Student: The target is a hydrolase from Streptomyces hawaiiensis. Its site is mostly loops, with some helix, and mixes acidic and aromatic residues. The binder is an antibody Fv, numbered sequentially along each chain.

Target: MTGTRHRPAPPPPPEELLPCPCCGHRTLGELWAYEICPVCYWEEDPSQLRHPTSGSGPNHGLSLIEAQADYRRIGAVTEEMRRHVRPPRDDEPLDPGFRPADPGRDPFEQGPAGDPMPDDLTTLYYWRPTYWRRHLAP

Starting Fv: VH: EVQLVESGGGLVQPGGSLRLSCAASGFTIDNYYMHWVRQAPGKGLEWVAVIHVVRGIIAYADSVKGRFTISADTSKNTAYLQMNSLRAEDTAVYYCARPKVGARRFMAYWGQGTLVTVSS VL: DIQMTQSPSSLSASVGDRVTITCRASQDIYFALAWYQQKPGKAPKLLIYSASKLQSGVPSRFSGSGSGTDFTLTISSLQPEDFATYYCQQTHDYPYTFGQGTKVEIK

The two are predicted to dock like this:
């Protein structure tokens, strides 16, 4: 059985929708285009995905971890945005394996290190098997 | 179709005031970042201000802080730039601009601009 | 504020030439960079967003590259309609500052 079943997460083709790291739904049209997710209103930002405890970025002082918790509680990144989001459509499924970020489980980068971005930016998605830091200790 | 039309430019003396309007059509401004960008004659582009009504976001360039006020009237689908204590260096064509759909950043839509001249 | 430095401030080129314009940010802006084209008397036109993504309706001879602090706009084969002034703009943090511009002129 399992020998023929893989859970690799190769990067999606450019035409497929990409996951929002806040809500997990595949809602974003282009990789790292700084889109605002229509389902939860998180603005895609590489720095906040690399450092999910950081409030530094375009999301008004919210870290990714805080925004994930707010989305689960109220359906949007903030109370003000509740009326301006929508439920995910049928063609916007959860990305396989999506879960909230957990610094005790996921080996996120420590502070603003000088390490370059990975060549394949889809390897920044910490919940995927292809996460670029998968083999490191938390 | 998205369109932005600026109005309210003109000649004004130093220390005077002027209010610019940006009438939007093809979308509702309340949930979009609306920007003002200016260009002095023969010079480069200078970002001036931004408003997002729903998010309650307002920001200004240092060169205009305390003198300019950005606002919006969602019932008229219009953004405004109130310019007070005008100086000669405020002379410019003033553009309003809106980002690509689903973004706050990349100005895909521009008006044709309105000229403000500040001179004695 | 994040400062954007364009180079060169002007250049002369012939139709068919490959033109390269650079933009340097005073701090890491990741991919938050746009390139605009402006012709006299006209509003700017978005060419490239997010450092490397081609705006709809822009010819494929335009391309952008770079991330972090160093960015490049390339016109692979300059056309007569490409003689204009080009601006980069960072959109990482307010104020969204522009480079000083690069004027591309006919040789």
């Amino acid at each position: 059985m399992t020998g023929t079943r893989h859970r690799p997460a190769p990067p999606p083709p450019p035409e497929e929708l990409l996951p929002c790291p806040c809500c997990g739904h595949r809602t974003l049209g282009e990789l790292w285009a700084y889109e605002i997710c229509p389902v939860c209103y998180w603005e895609e930002d590489p720095s906040q995905l690399r450092h999910p405890t950081s409030g530094s970025g375009p999301n008004h002082g919210l870290s990714l971890i805080e925004a994930q918790a707010d989305y689960r509680r109220i359906g949007a990144v903030t109370e003000e945005m509740r009326r301006h989001v929508r439920p995910p459509r049928d063609d916007e499924p959860l990305d396989p394996g999506f879960r909230p970020a957990d610094p005790g489980r996921d080996p996120f980068e420590q502070g603003p290190a000088g390490d370059p971005m990975p060549d394949d930016l889809t390897t920044l998605y910490y919940w995927r098997p292809t996460y670029w830091r998968r083999h490191l200790a938390p | 179709e998205v369109q932005l039309v600026e109005s309210g430019g003109g000649l004004v003396q130093p220390g005077g005031s002027l209010r610019l309007s940006c009438a939007a059509s093809g979308f509702t401004i309340d949930n979009y970042y609306m920007h003002w960008v200016r260009q002095a004659p023969g010079k480069g582009l200078e970002w001036v201000a931004v408003i997002h009504v729903v998010r309650g976001i307002i920001a200004y360039a240092d060169s205009v802080k305390g003198r300019f006020t950005i606002s919006a009237d969602t019932s008229k689908n219009t953004a405004y730039l109130q310019m007070n204590s005008l100086r000669a260096e405020d002379t410019a064509v003033y553009y309003c601009a809106r980002p690509k759909v689903g973004a706050r950043r990349f100005m895909a839509y521009w008006g044709q601009g309105t000229l403000v001249t500040v001179s004695s | 504020d994040i400062q954007m430095t364009q180079s060169p401030s002007s250049l002369s080129a012939s139709v068919g030439d490959r033109v390269t314009i650079t933009c340097r940010a005073s701090q890491d802006i990741y991919f938050a960079l746009a390139w605009y084209q402006q012709k006299p008397g006209k509003a700017p036109k978005l060419l490239i967003y997010s450092a490397s993504k081609l705006q709809s309706g822009v010819p494929s001879r335009f391309s952008g590259s770079g991330s972090g602090t160093d960015f490049t706009l390339t016109i692979s084969s300059l056309q007569p309609e490409d003689f204009a002034t080009y601006y980069c703009q960072q959109t990482h943090d307010y104020p969204y500052t522009f480079g000083q511009g690069t004027k591309v002129e006919i040789k």

Tutor: Every structure and outcome here is computed, and none is confirmed by experiment.

Student: Is the heavy-chain Y33W/R105Y mutant predicted to bind less well than the starting design?

Tutor: Yes, far less well. Originally, heavy-chain Tyr33 grazes target Ile36 and His60, while heavy-chain Arg105 rests on target Tyr34 and forms a salt bridge with Glu43. The mutant cannot be placed reliably. Losing that charge pair may matter, but neither change is isolated.

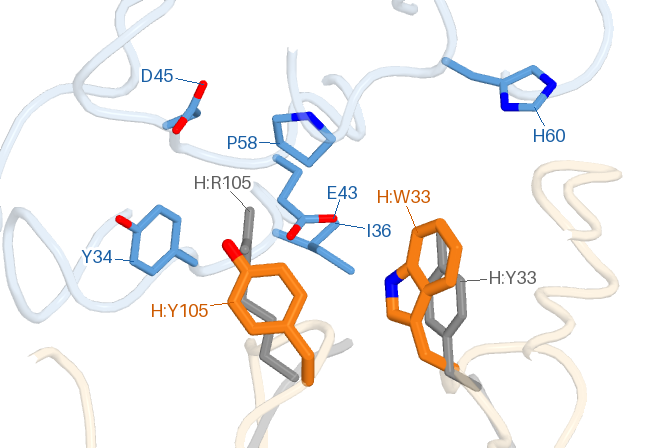
Heavy-chain Y33W/R105Y near target Tyr34, Ile36, Glu43 and His60, with old side chains gray, new ones orange and target residues blue. In every panel, a dashed line is a polar contact in that particular model; a bond that most other predictions lack is treated as absent in the text.

Student: Consider heavy-chain A103V/F106R. Does it raise, lower or preserve predicted binding?

Tutor: It lowers it greatly. Heavy-chain Ala103 brushes target Tyr34 and Ile36, and heavy-chain Phe106 lies against that tyrosine. The mutant has no dependable pose. Replacing an aromatic contact with a charge could be responsible, as could the branched valine.

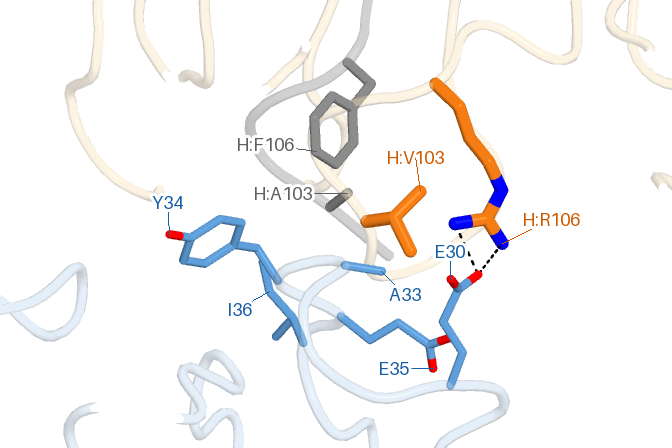
Heavy-chain A103V/F106R beside target Tyr34, Glu35 and Ile36.

Student: What does heavy-chain A103R do to predicted affinity?

Tutor: It raises it, giving a new running best. Where alanine hardly reaches the target, arginine forms a salt bridge with target Glu30, hydrogen-bonds to the Ala33 backbone and lies against Glu35. A long, positive side chain appears to suit this acidic loop.

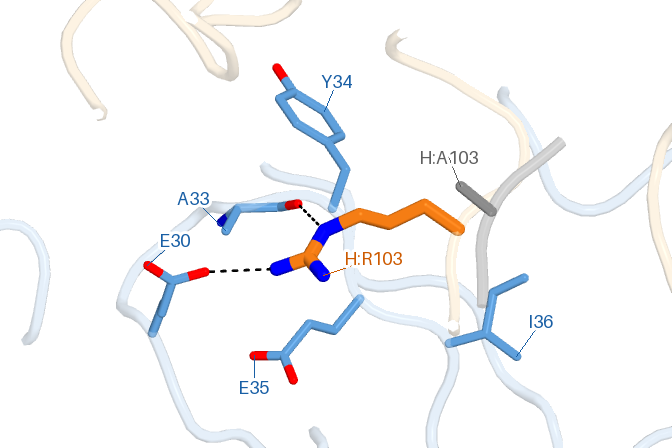
Heavy-chain A103R with target Glu30, Ala33 and Glu35.

Student: Is light-chain S50P deleterious to modelled binding?

Tutor: Yes. Serine hydrogen-bonds to the backbone of target Trp32. Proline cannot donate that bond and instead touches target Ala33 and Tyr34. Light-chain Tyr49 also loses target Glu30, and light-chain Lys53 loses target Ala33, suggesting that the disturbance spreads.

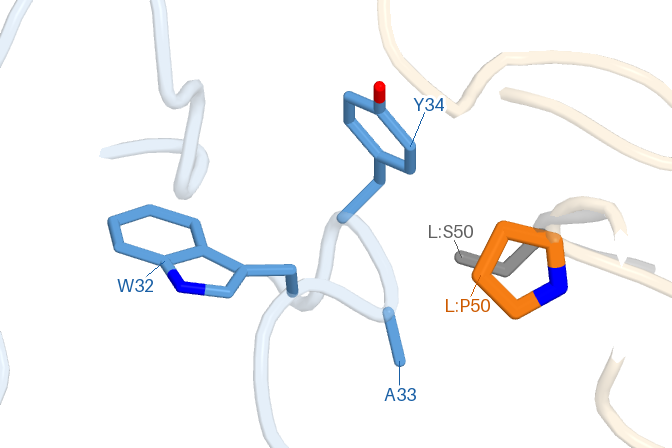
Light-chain S50P beside target Trp32, Ala33 and Tyr34.

Student: If we introduce heavy-chain K100A, should we expect improvement?

Tutor: No, expect no meaningful difference. Neither residue contacts the target steadily. Light-chain Phe31 loses its contact with target Met117 at no evident cost, and the running best keeps the lysine.

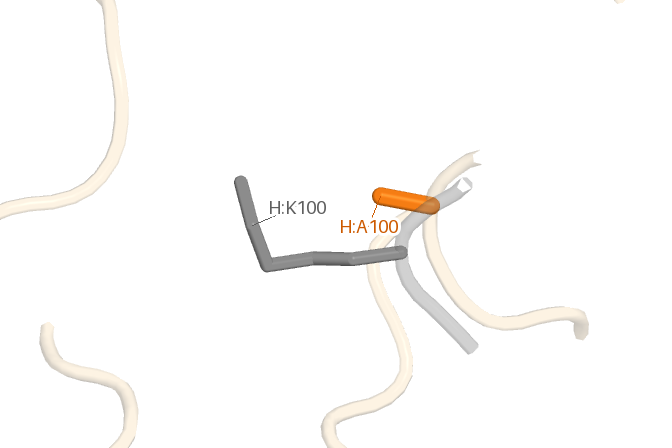
Heavy-chain K100A, with no target residue near enough to draw.

Student: Is light-chain Y30H/S50D predicted to bind less well than the running best?

Tutor: Yes, far less well, with no trustworthy pose. The changes remove the tyrosine resting on target Pro46 and Ser47 and the serine bonded to target Trp32. Aspartate may be unwelcome beside an acidic loop, but its effect cannot be separated from histidine's.

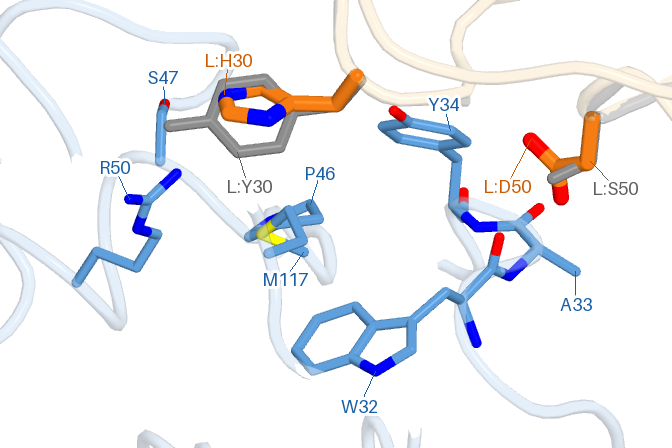
Light-chain Y30H/S50D laid onto the earlier pose, near target Trp32, Pro46 and Ser47.

Student: Consider heavy-chain K100A/V101D. Does predicted binding rise, fall or hold?

Tutor: It rises, and both changes join the running best. Neither position has a steady target contact before or after, but the pose shifts. Heavy-chain Tyr33 gains a hydrogen bond to target Glu43. Heavy-chain Arg55 now touches target Ile36 and trades packing against Tyr41 for a bond to its backbone. Meanwhile, heavy-chain Gly102 loses its backbone bond to target Ile36, and heavy-chain Arg103 its salt bridge to target Glu30. Since K100A alone is neutral, the aspartate probably acts indirectly, perhaps together with the alanine.

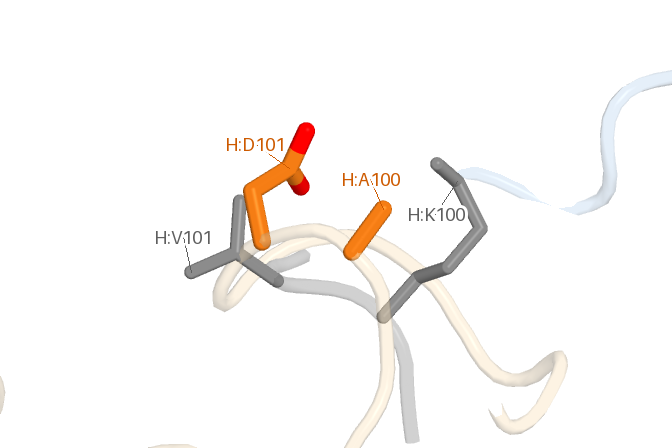
Heavy-chain K100A/V101D, with no target residue near enough to draw.

Student: What does heavy-chain G102S with light-chain Y30E do to predicted affinity?

Tutor: It raises it, and both are carried forward. The serine, like glycine, only skims target Ile36. The glutamate keeps tyrosine's contacts with target Pro46 and Ser47, adds hydrogen bonds to Ser47's side chain and backbone, and forms a salt bridge with target Arg50. These plausibly outweigh repulsion from nearby target Asp45, although neither change is tested alone.

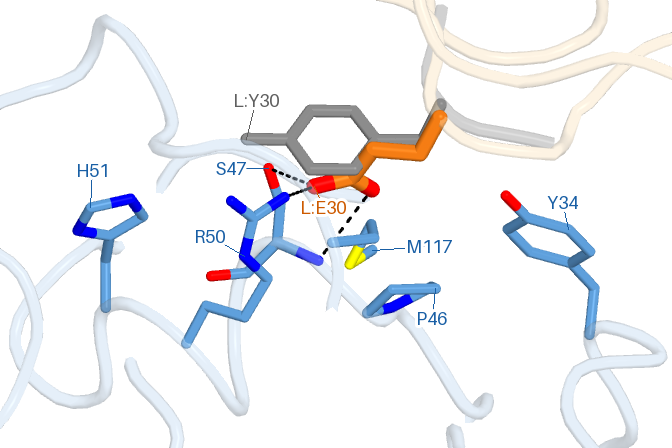
Light-chain Y30E with target Pro46, Ser47 and Arg50.

Student: Is light-chain S50N deleterious to predicted binding?

Tutor: Yes, severely. Asparagine keeps the bond to target Trp32 and adds contact with Tyr34, while heavy-chain Arg104 gains a salt bridge to target Glu35. However, light-chain Lys53 loses its packing against target Glu30 and Ala33. Crowding is possible, but the contacts do not explain so large a drop.

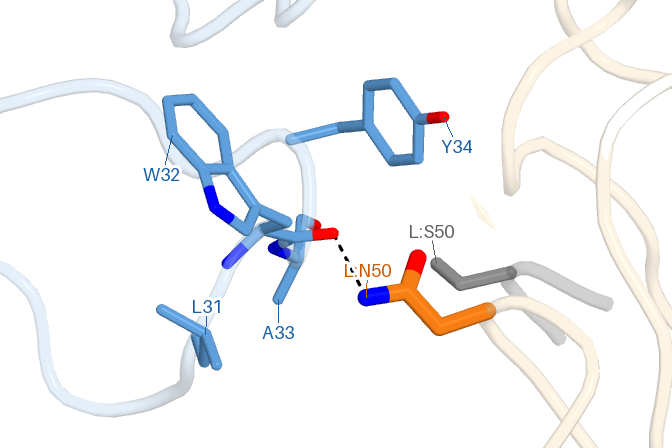
Light-chain S50N beside target Trp32, Ala33 and Tyr34.

Student: If we introduce heavy-chain R105D with light-chain F31R, should we expect improvement?

Tutor: No, expect a steep decline. Aspartate loses arginine's contacts with target Tyr34 and Glu43, and may be repelled by the latter. Light-chain Arg31 still holds target Tyr34 and reaches Trp32, but lacks phenylalanine's hydrophobic contacts with target Met117 and Leu121. The pose moves, and heavy-chain Tyr33 loses target Glu43. Either change could be costly.

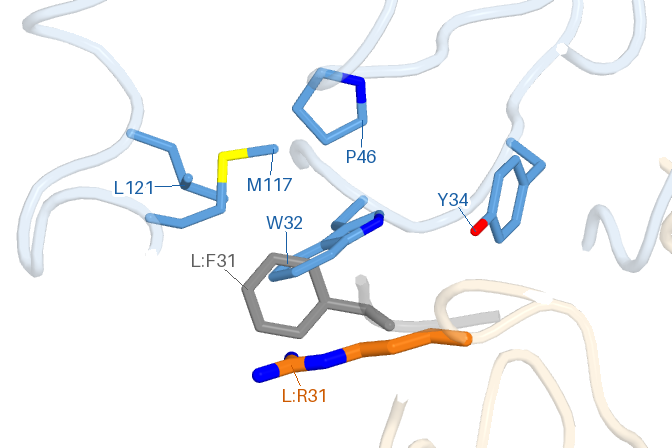
Light-chain F31R among target Trp32, Tyr34, Met117 and Leu121.

Student: Is the heavy-chain N31Y mutant predicted to bind less well than the running best?

Tutor: No, about as well. Asparagine's hydrogen bond to target Tyr41 gives way to a bond and packing with target His84, while heavy-chain Val54 and Arg55 settle against Tyr41. It looks like an even trade, and asparagine stays.

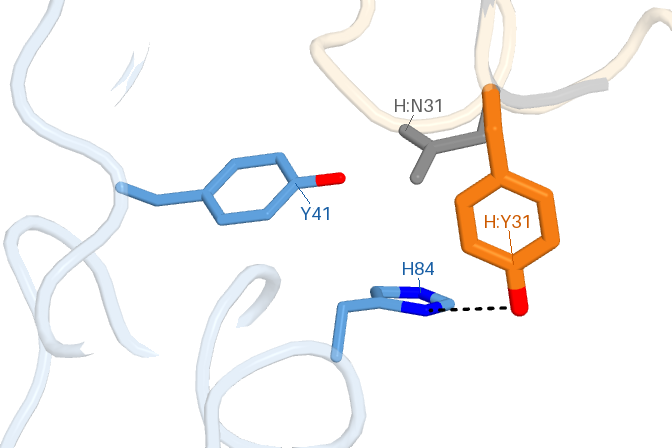
Heavy-chain N31Y with target Tyr41 and His84.

Student: Consider light-chain A32V. Does it raise, lower or preserve modelled binding?

Tutor: It lowers it sharply. Both residues touch target Tyr34, but valine loses alanine's backbone hydrogen bond to it. The extra bulk probably pushes the tyrosine out of bonding position.

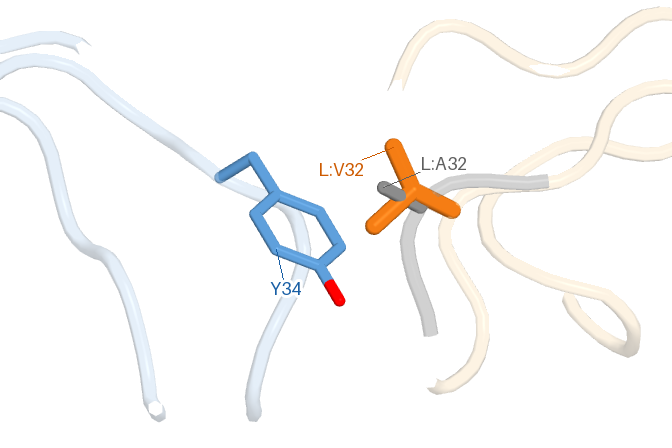
Light-chain A32V beside target Tyr34.

Student: What does heavy-chain F106W with light-chain D28Q do to predicted affinity?

Tutor: Nothing meaningful, so neither is kept. Tryptophan preserves phenylalanine's contact with target Tyr34 and adds Ala33, and heavy-chain Arg55 gains a backbone bond to target His60. Light-chain position 28 has no steady contact either way. A larger aromatic seems tolerated at heavy-chain 106.

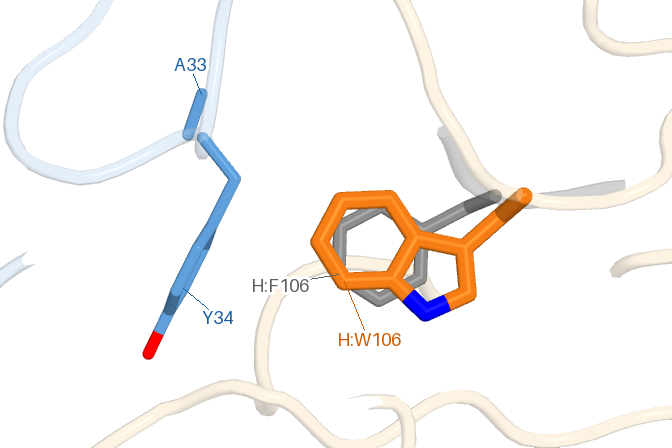
Heavy-chain F106W with target Ala33 and Tyr34.

Student: Is heavy-chain R55Y deleterious to predicted binding?

Tutor: Yes, strongly. Arginine touches target Ile36 and His60, hydrogen-bonds to the backbones of Tyr41 and Pro58, and pairs with Glu43. The mutant finds no convincing placement, presumably because a neutral, rigid ring cannot reproduce that network.

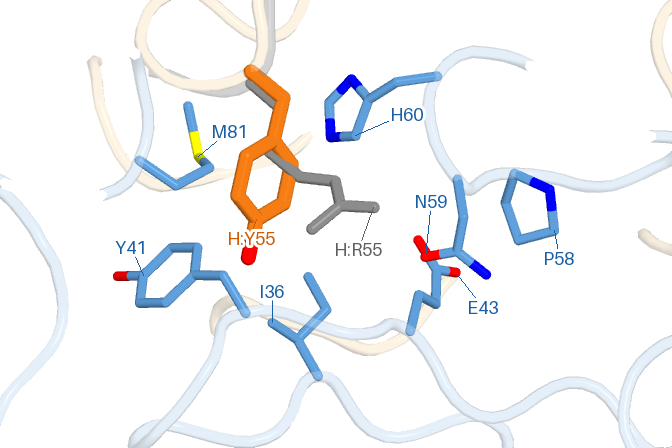
Heavy-chain R55Y laid onto the earlier pose, near target Ile36, Tyr41, Glu43, Pro58 and His60.

Student: Which design is best overall?

Tutor: The one carrying heavy-chain K100A/V101D/G102S/A103R and light-chain Y30E. It is predicted to bind far better than the start, with a confidently modelled interface.

Final Fv: VH: EVQLVESGGGLVQPGGSLRLSCAASGFTIDNYYMHWVRQAPGKGLEWVAVIHVVRGIIAYADSVKGRFTISADTSKNTAYLQMNSLRAEDTAVYYCARPADSRRRFMAYWGQGTLVTVSS VL: DIQMTQSPSSLSASVGDRVTITCRASQDIEFALAWYQQKPGKAPKLLIYSASKLQSGVPSRFSGSGSGTDFTLTISSLQPEDFATYYCQQTHDYPYTFGQGTKVEIK

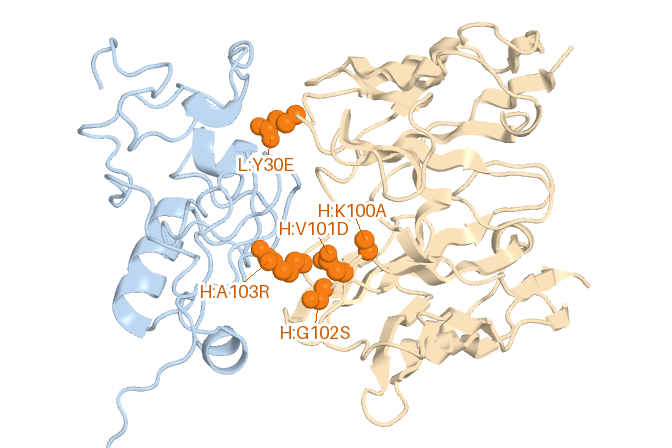
The final complex, with the target pale blue, the binder pale orange and side chains differing from the start as orange spheres.

Student: What does this target want from a binder?

Tutor: The predictions favor heavy-chain arginines facing its glutamates: Arg55 and Arg105 at target Glu43, and, in the final pose, Arg103 at target Glu35 and Arg104 at target Glu30. They favor surrounding target Tyr34 with an aromatic at heavy-chain 106, plus light-chain Phe31 and a small light-chain Ala32, whose backbones both bond to it. Acidic residues appear to fit at light-chain 30, facing target Arg50, and at heavy-chain 101, off the interface, though both arrive in paired changes.

They disfavor enlarging light-chain Ala32 to valine, replacing light-chain Ser50, or putting tyrosine at heavy-chain 55. Less certainly, the double mutants argue against removing heavy-chain Arg105 or swapping either phenylalanine around target Tyr34 for arginine.